Variants of a minibinder against adenosylcobinamide kinase

The target was adenosylcobinamide kinase from Actinomycetes.

Target sequence: MSAPRRVLITGGVRSGKSTYAERLLWEAPTTYLATGPTRPDDDEWRARVAAHQQRRPSHWSSLESVDVPRALTEIHGPCLLDDVGSWLTSALEESGAWVSDTGEGPRRGDEEPSTPPPPSMPTWHQRYAARADAFVAAIAAFEHDLVIVTNEVGFGLVSPYQSGRLFTDELGRLNQRLARACDDVVLVVAGCPLVIKGEPKNPSGAS

Starting binder sequence: MSSSLSSLSSAEKQREQMYYWKEFLGDMTEKFSEKAVAIILKYGNDGGKGAEEMKKAFAALRKEFNAENAEFDAEMDALQ

This is the structural model for those sequences.
């Protein structure tokens, strides 16, 4: 019996990374785990979701959840987690990163907080760190094949917004943690996979 | 609907700004990767003869990306 295999797939928007990820698990009874917020009243969102679902096999199931540790305990077969970036946006929001009333909103790395929280209460960053730790731990403990889609960062672009800079920094840190936890890492460019780590199996229909 | 962020609460504004950035970052990541591969394929199979042209092409790519980032900054400033 081989151990469960974890694969991290990165790339740009519309790089083909999700298509590549889907083909790695094509034949299996896979659960597609969508980690982004839902927008059922948004026609464009619904159209994108429908188009994405049409590409997936009818023998897959779908689950939408931002609570990834809980969702992974409930999945009893191969899983495609799509995507880390969307999970990160929800994790930052749920941790209170955007709450300006306390003066603890996102900061540049050289800024001092304007009002420290009471010593007995966790800061938003501590709440986020706990969520990120649980996220990585749940991925490392998952007992079936897992394919994880994330976004590539690190081309030197700098957001004019504090929230954009925070997103980029934390996604970069999270991607490094995930890469260490995964057996394989693949960068997809223009539909073409470039293996950075490991030896992933060939996608279905790729030969 | 207006591209203005002025009607949003502070938290909503920061969240929308992060989403604008996330989309831009994803688009630029793909554009950079595609252009870099094209440069390598055009000049990289010449036993080193194309090295100076490849260096110039990557310098131009970096300049293009800095200009795109500056334009994004200006567009986002207008949404304030």
């Amino acid at each position: 019996m081989s151990a469960p295999r974890r694969v991290l797939i990165t790339g740009g928007v519309r790089s083909g990374k999700s298509t590549y990820a889907e083909r790695l698990l094509w034949e299996a009874p896979t659960t597609y785990l969508a980690t982004g917020p839902t927008r059922p009243d948004d026609d464009e969102w619904r159209a994108r979701v429908a188009a994405h679902q049409q590409r997936r096999p009818s023998h897959w199931s779908s689950l939408e959840s931002v609570d990834v540790p809980r969702a992974l305990t409930e999945i009893h077969g191969p899983c495609l987690l799509d995507d880390v970036g969307s999970w990160l946006t929800s994790a930052l929001e749920e941790s209170g990163a955007w709450v300006s009333d306390t003066g603890e909103g996102p900061r540049r790395g050289d800024e001092e907080p304007s009002t420290p929280p009471p010593p007995s209460m966790p800061t938003w960053h501590q709440r986020y760190a706990a969520r990120a730790d649980a996220f990585v731990a749940a991925i490392a403990a998952f007992e079936h094949d897992l394919v994880i889609v994330t976004n590539e960062v690190g081309f030197g672009l700098v957001s004019p917004y504090q929230s954009g800079r925070l997103f980029t920094d934390e996604l970069g840190r999270l991607n490094q943690r995930l890469a260490r936890a995964c057996d394989d890492v693949v960068l997809v460019v223009a539909g073409c996979p470039l293996v950075i780590k490991g030896e992933p199996k060939n996608p279905s229909g790729a030969s | 609907m207006s591209s203005s962020l002025s009607s949003l609460s502070s938290a909503e504004k920061q969240r929308e700004q992060m989403y604008y950035w996330k989309e831009f970052l994803g688009d630029m990541t793909e554009k950079f990767s595609e252009k870099a591969v094209a440069i390598i394929l055009k000049y990289g199979n010449d036993g080193g003869k194309g090295a100076e042209e490849m260096k110039k092409a990557f310098a131009a790519l970096r300049k293009e990306f800095n200009a795109e980032n500056a334009e994004f900054d200006a567009e986002m400033d207008a949404l304030q």

All structures and outcomes below were computed predictions, with no affinity measurement behind them.

The first variant carried E30F and F65M, and its complex was predicted to be less stable than that of the starting binder. Binder Glu30 had rested against target Gly12 and Ser15, while binder Phe65 had only grazed target Leu157. The variant could not be placed reliably, leaving the cause unresolved. The starting binder remained the parent sequence, the best design so far.

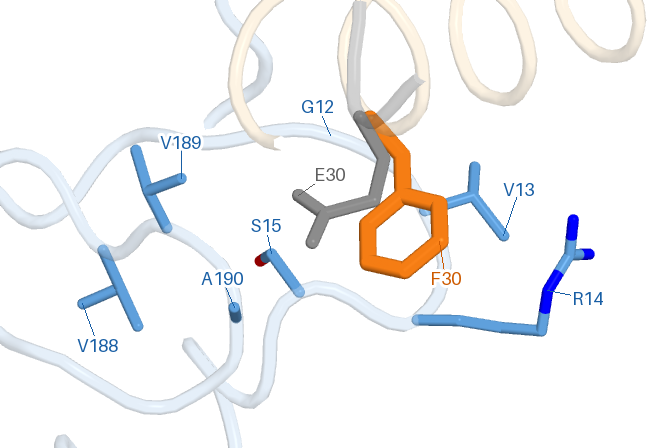
E30F near target Gly12, Arg14 and Ser15, with the old side chain gray, the new one orange and target residues blue. Each close-up shows one of several predicted models, with close polar atoms joined by dashes; the discussion ignores those that don't recur across predictions.

With K22H and Q80V, the modelled complex seemed more loosely bound. Binder Lys22 had lain across target Gly85, Thr89 and Phe167, whereas the binder's terminal Gln80 scarcely reached target Tyr161. Histidine may have lacked the reach of lysine, but the pose was uncertain and neither mutation was tested alone.

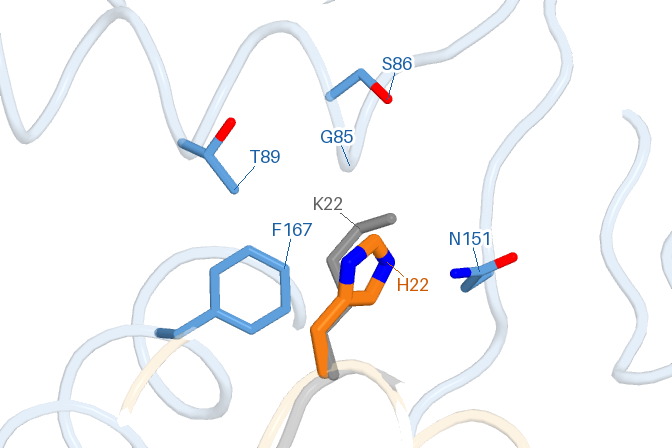
K22H beside target Gly85, Thr89 and Phe167.

T29F with F32Y appeared to impair predicted binding. Binder Thr29 had fitted against target Gly12, Glu152 and Phe155 and hydrogen-bonded to the Glu152 backbone, and binder Phe32 had also met target Phe155. Phenylalanine lacks threonine's hydroxyl, and tyrosine added a polar group near an aromatic contact. Without a dependable structure, either remained a possible cause.

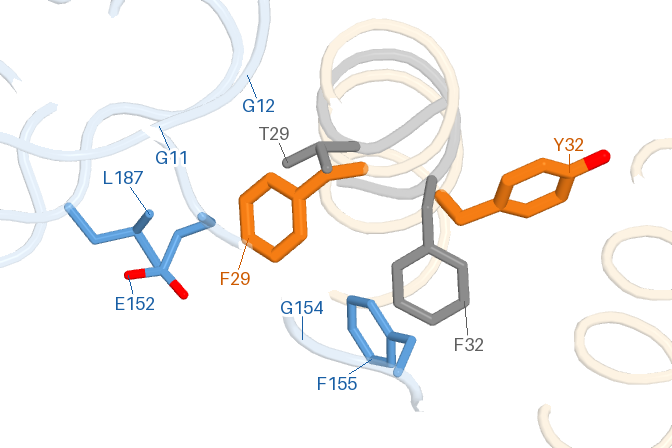
T29F and F32Y near target Gly12, Glu152 and Phe155.

When K22L and T29S were assessed, the binder was predicted to underperform the parent sequence. No reliable pose emerged. Both mutations shortened contacting side chains, which may have reduced packing at target Thr89 and Phe167 for the first, and at target Gly12 and Glu152 for the second.

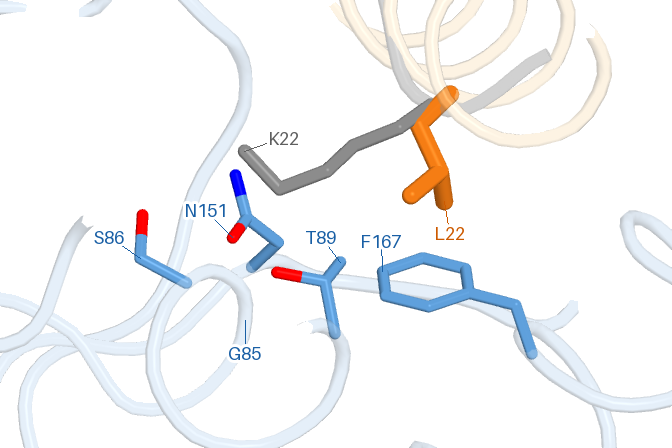
K22L laid onto the earlier design's pose, near target Gly85, Thr89 and Phe167.

There was reason to expect that M18Q made binding weaker. Binder Met18 had nestled among target Thr89, Trp98, Ser163 and Phe167. Glutamine could not be positioned with confidence, but its polar amide probably suited these aromatic surroundings less well than methionine's nonpolar chain.

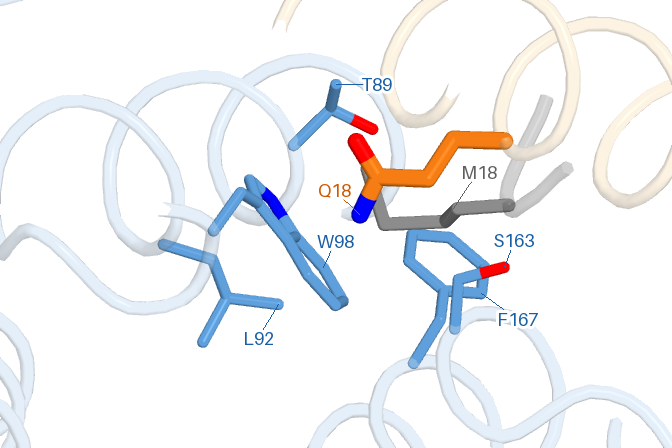
M18Q among target Thr89, Trp98, Ser163 and Phe167.

Once the binder acquired W21T, the complex was predicted to be less stable. Binder Trp21 had covered the target loop from Leu157 to Pro160, with hydrogen bonds to target Thr168 and the Gly164 backbone. The new arrangement was uncertain, but threonine was presumably too small to replace the indole ring.

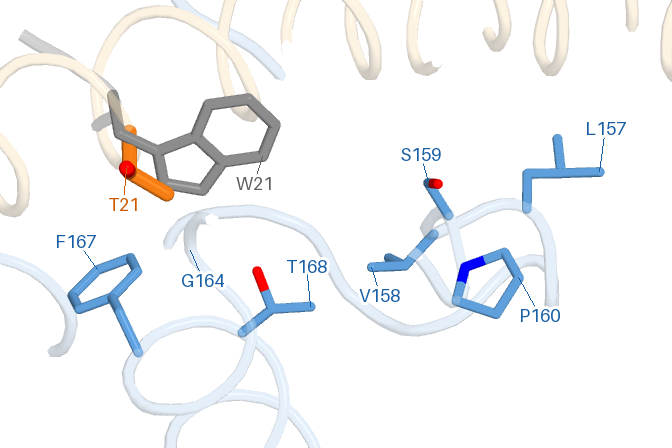
W21T beside target Leu157, Pro160, Gly164 and Thr168.

With Q14R and Y19L, the computed complex seemed more loosely bound. Binder Gln14 had contacted target Trp98 and Ser163, and binder Tyr19 had packed against and hydrogen-bonded to target Thr89. Losing the tyrosine hydroxyl or accommodating a long, charged arginine could have been costly, though no trustworthy pose distinguished the two.

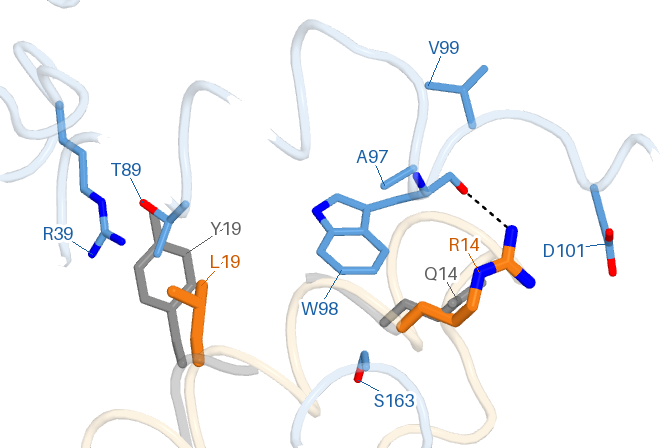
Q14R and Y19L near target Thr89, Trp98 and Ser163.

W21I appeared to impair modelled binding. Like threonine, isoleucine gave no well-defined complex and was much smaller than the ring that had spanned target Leu157 to Pro160. Together, the two results suggested that hydrophobicity alone was insufficient here, and that tryptophan's breadth or hydrogen bonding mattered.

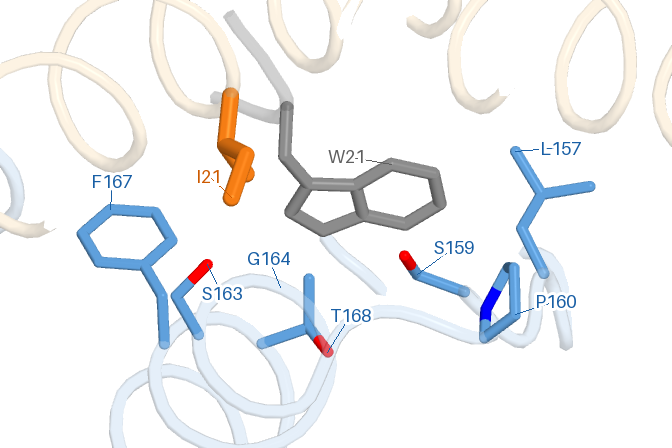
W21I beside target Leu157, Gly164 and Thr168.

Assessed with Q17W and V37Y, the binder fell below the parent sequence in the predictions. Binder Gln17 had leaned on target Tyr161, and binder Val37 had just brushed target Val189. Either aromatic replacement may have been too bulky, but the variant's placement was too uncertain to tell.

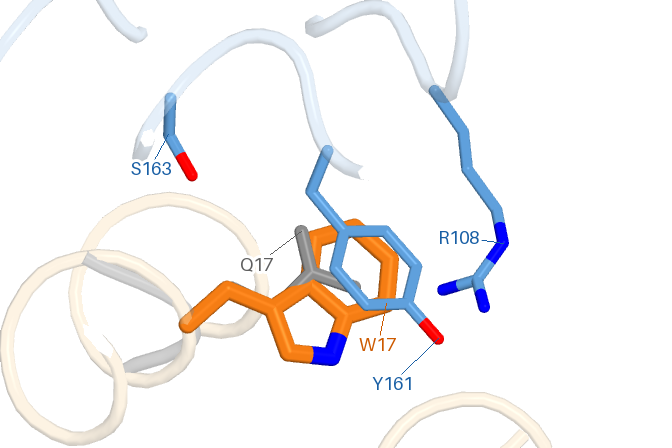
Q17W near target Arg108, Tyr161 and Ser163.

There was reason to expect that S10K with Q80F made binding stronger. Neither serine nor lysine at binder position 10 held a lasting target contact, and Phe80, like the glutamine before it, only skimmed target Tyr161. Elsewhere, binder Arg15 gained packing against target Trp98, while binder Glu34 lost it at target Ala190. These contacts did not clearly explain the gain. Both mutations were carried into the new parent sequence.

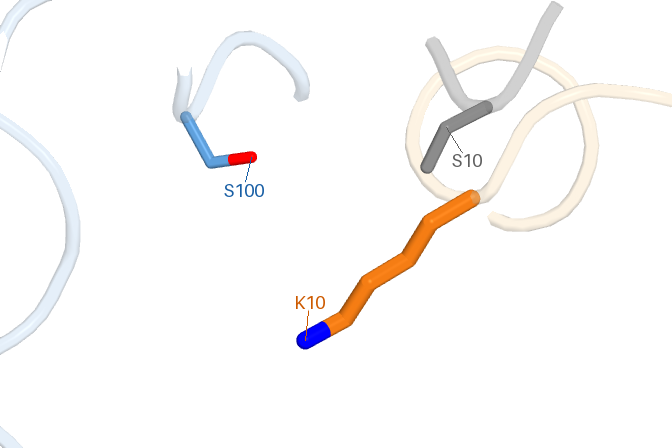
S10K with target Ser100.

On acquiring Q14T and E30W, the binder was predicted to form a far less stable complex. In the parent sequence, Gln14 had met target Trp98 and Ser163, and Glu30 had lain against target Arg14. No pose could be assigned confidently. Threonine's poorer fit in helices, or a bulky ring replacing an acid beside that arginine, might have contributed.

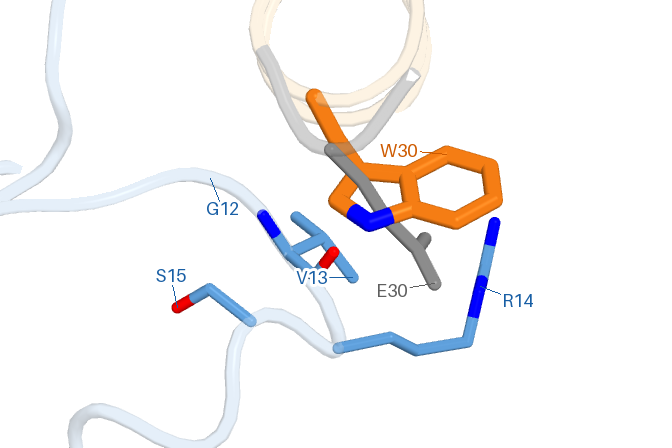
E30W near target Gly12, Val13, Arg14 and Ser15.

F65I appeared to improve predicted binding greatly. From the binder's third helix, both residues packed against target Phe155 and Leu157. Binder Glu30 gained a hydrogen bond to the backbone of target Ala190, which binder Glu34 again contacted, while binder Trp21 and Leu25 lost contact with target Pro160 and Val153, respectively. The smaller hydrophobic side chain may have let the helices settle more favorably on the target. This variant became the parent sequence.

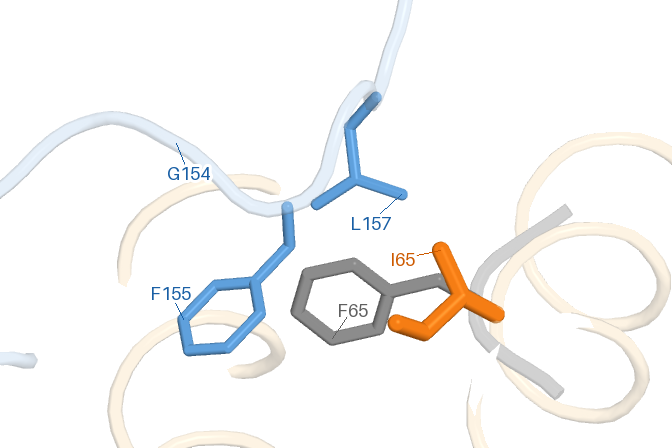
F65I beside target Gly154, Phe155 and Leu157.

When L25F and D73E were assessed, the binder was predicted to underperform the parent sequence by a wide margin. Binder Phe25 added target Glu152, Val153 and Thr168 to leucine's contact with Leu157, and binder position 73 stayed against target Pro160. However, binder Gly26 lost its backbone hydrogen bond with target Val13, and binder Thr29 lost its contact with target Gly12 and its hydrogen bond to Glu152. The larger ring may have wedged the helix away from these loops, although its effect was not isolated.

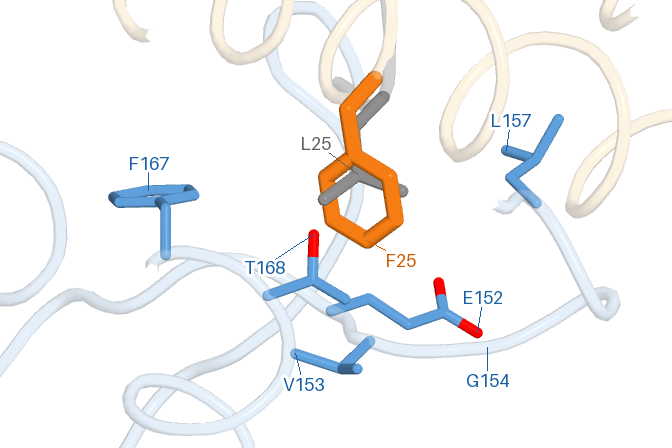
L25F among target Glu152, Val153, Leu157 and Thr168.

There was reason to expect that D27I with T29Y made binding weaker. Binder Asp27 had formed a salt bridge with target Arg14, whereas isoleucine made only glancing contact with target Val13. Binder Tyr29 reached target Gly11, Glu152, Phe155 and Leu187 but lacked threonine's hydrogen bond, and binder Glu30 switched its hydrogen bond from the backbone of target Ala190 to that of Arg14. The added packing apparently did not compensate for the lost polar interactions.

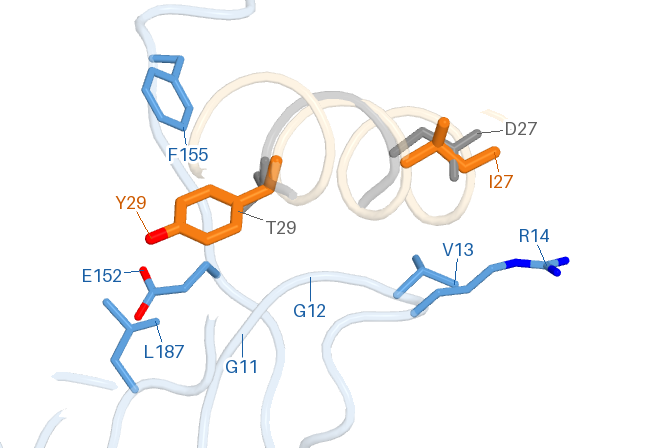
T29Y and D27I near target Val13, Arg14, Glu152 and Phe155.

Once the binder acquired L25H and D27E, the complex was predicted to be more stable. Binder His25 kept leucine's contact with target Leu157 and added Val153 and Thr168. Binder Glu27 preserved the salt bridge with target Arg14 and also packed against target Val13. Binder Thr29 lost its hydrogen bond to target Glu152, but binder Gly26 kept its backbone pairing. A compact polar ring and a longer acid may each have improved the fit, and both entered the parent sequence.

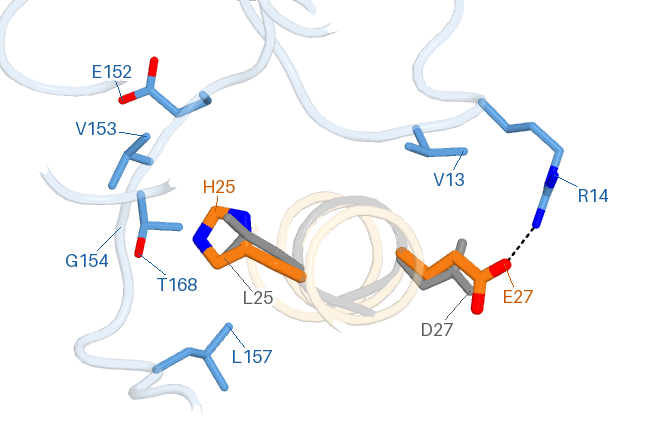
L25H and D27E near target Val13, Arg14, Val153, Leu157 and Thr168.

With Q17R and K22R, the modelled complex seemed more loosely bound. Binder Arg17 still contacted target Tyr161. Binder Arg22 retained lysine's packing and added a salt bridge with target Asp83 and hydrogen bonds to target Ser86 and Asn151. The contacts therefore did not explain the decline, although stripping water from either arginine may have carried a cost.

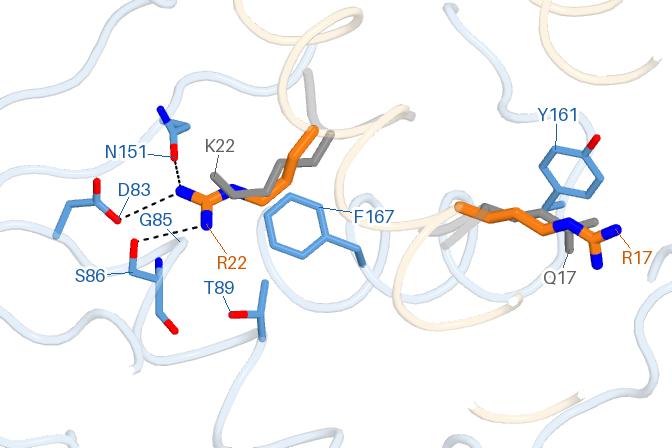
K22R and Q17R near target Asp83, Ser86, Asn151 and Tyr161.

The best design overall carried S10K, L25H, D27E, F65I and Q80F. It ranked far above the starting binder, and its interface was predicted with confidence.

Final binder sequence: MSSSLSSLSKAEKQREQMYYWKEFHGEMTEKFSEKAVAIILKYGNDGGKGAEEMKKAFAALRKEINAENAEFDAEMDALF

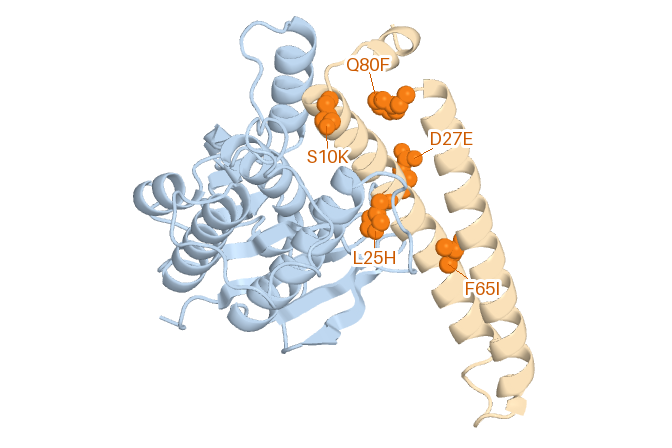
The whole final complex, with the target pale blue, the binder pale orange and side chains that differ from the start as orange spheres.

The predictions favored a binder whose second helix carried most of the interface. Single mutations supported a nonpolar Met18 against target Trp98 and Phe167, a broad, hydrogen-bonding Trp21 over the target's Leu157 loop and, on the third helix, isoleucine over phenylalanine at position 65 against target Phe155 and Leu157. Paired mutations gave less direct support for binder Lys22 against target Thr89 and Phe167, a compact histidine at binder position 25, an acid at 27 facing target Arg14, and threonine at 29.

The predictions disfavored shrinking binder Trp21 or replacing Met18 with a polar amide, as well as variants with large aromatics at binder positions 25, 29 or 30. Extra contacts alone did not ensure better predicted binding, particularly when they came at the expense of the salt bridge to target Arg14 or the backbone pairing between binder Gly26 and target Val13.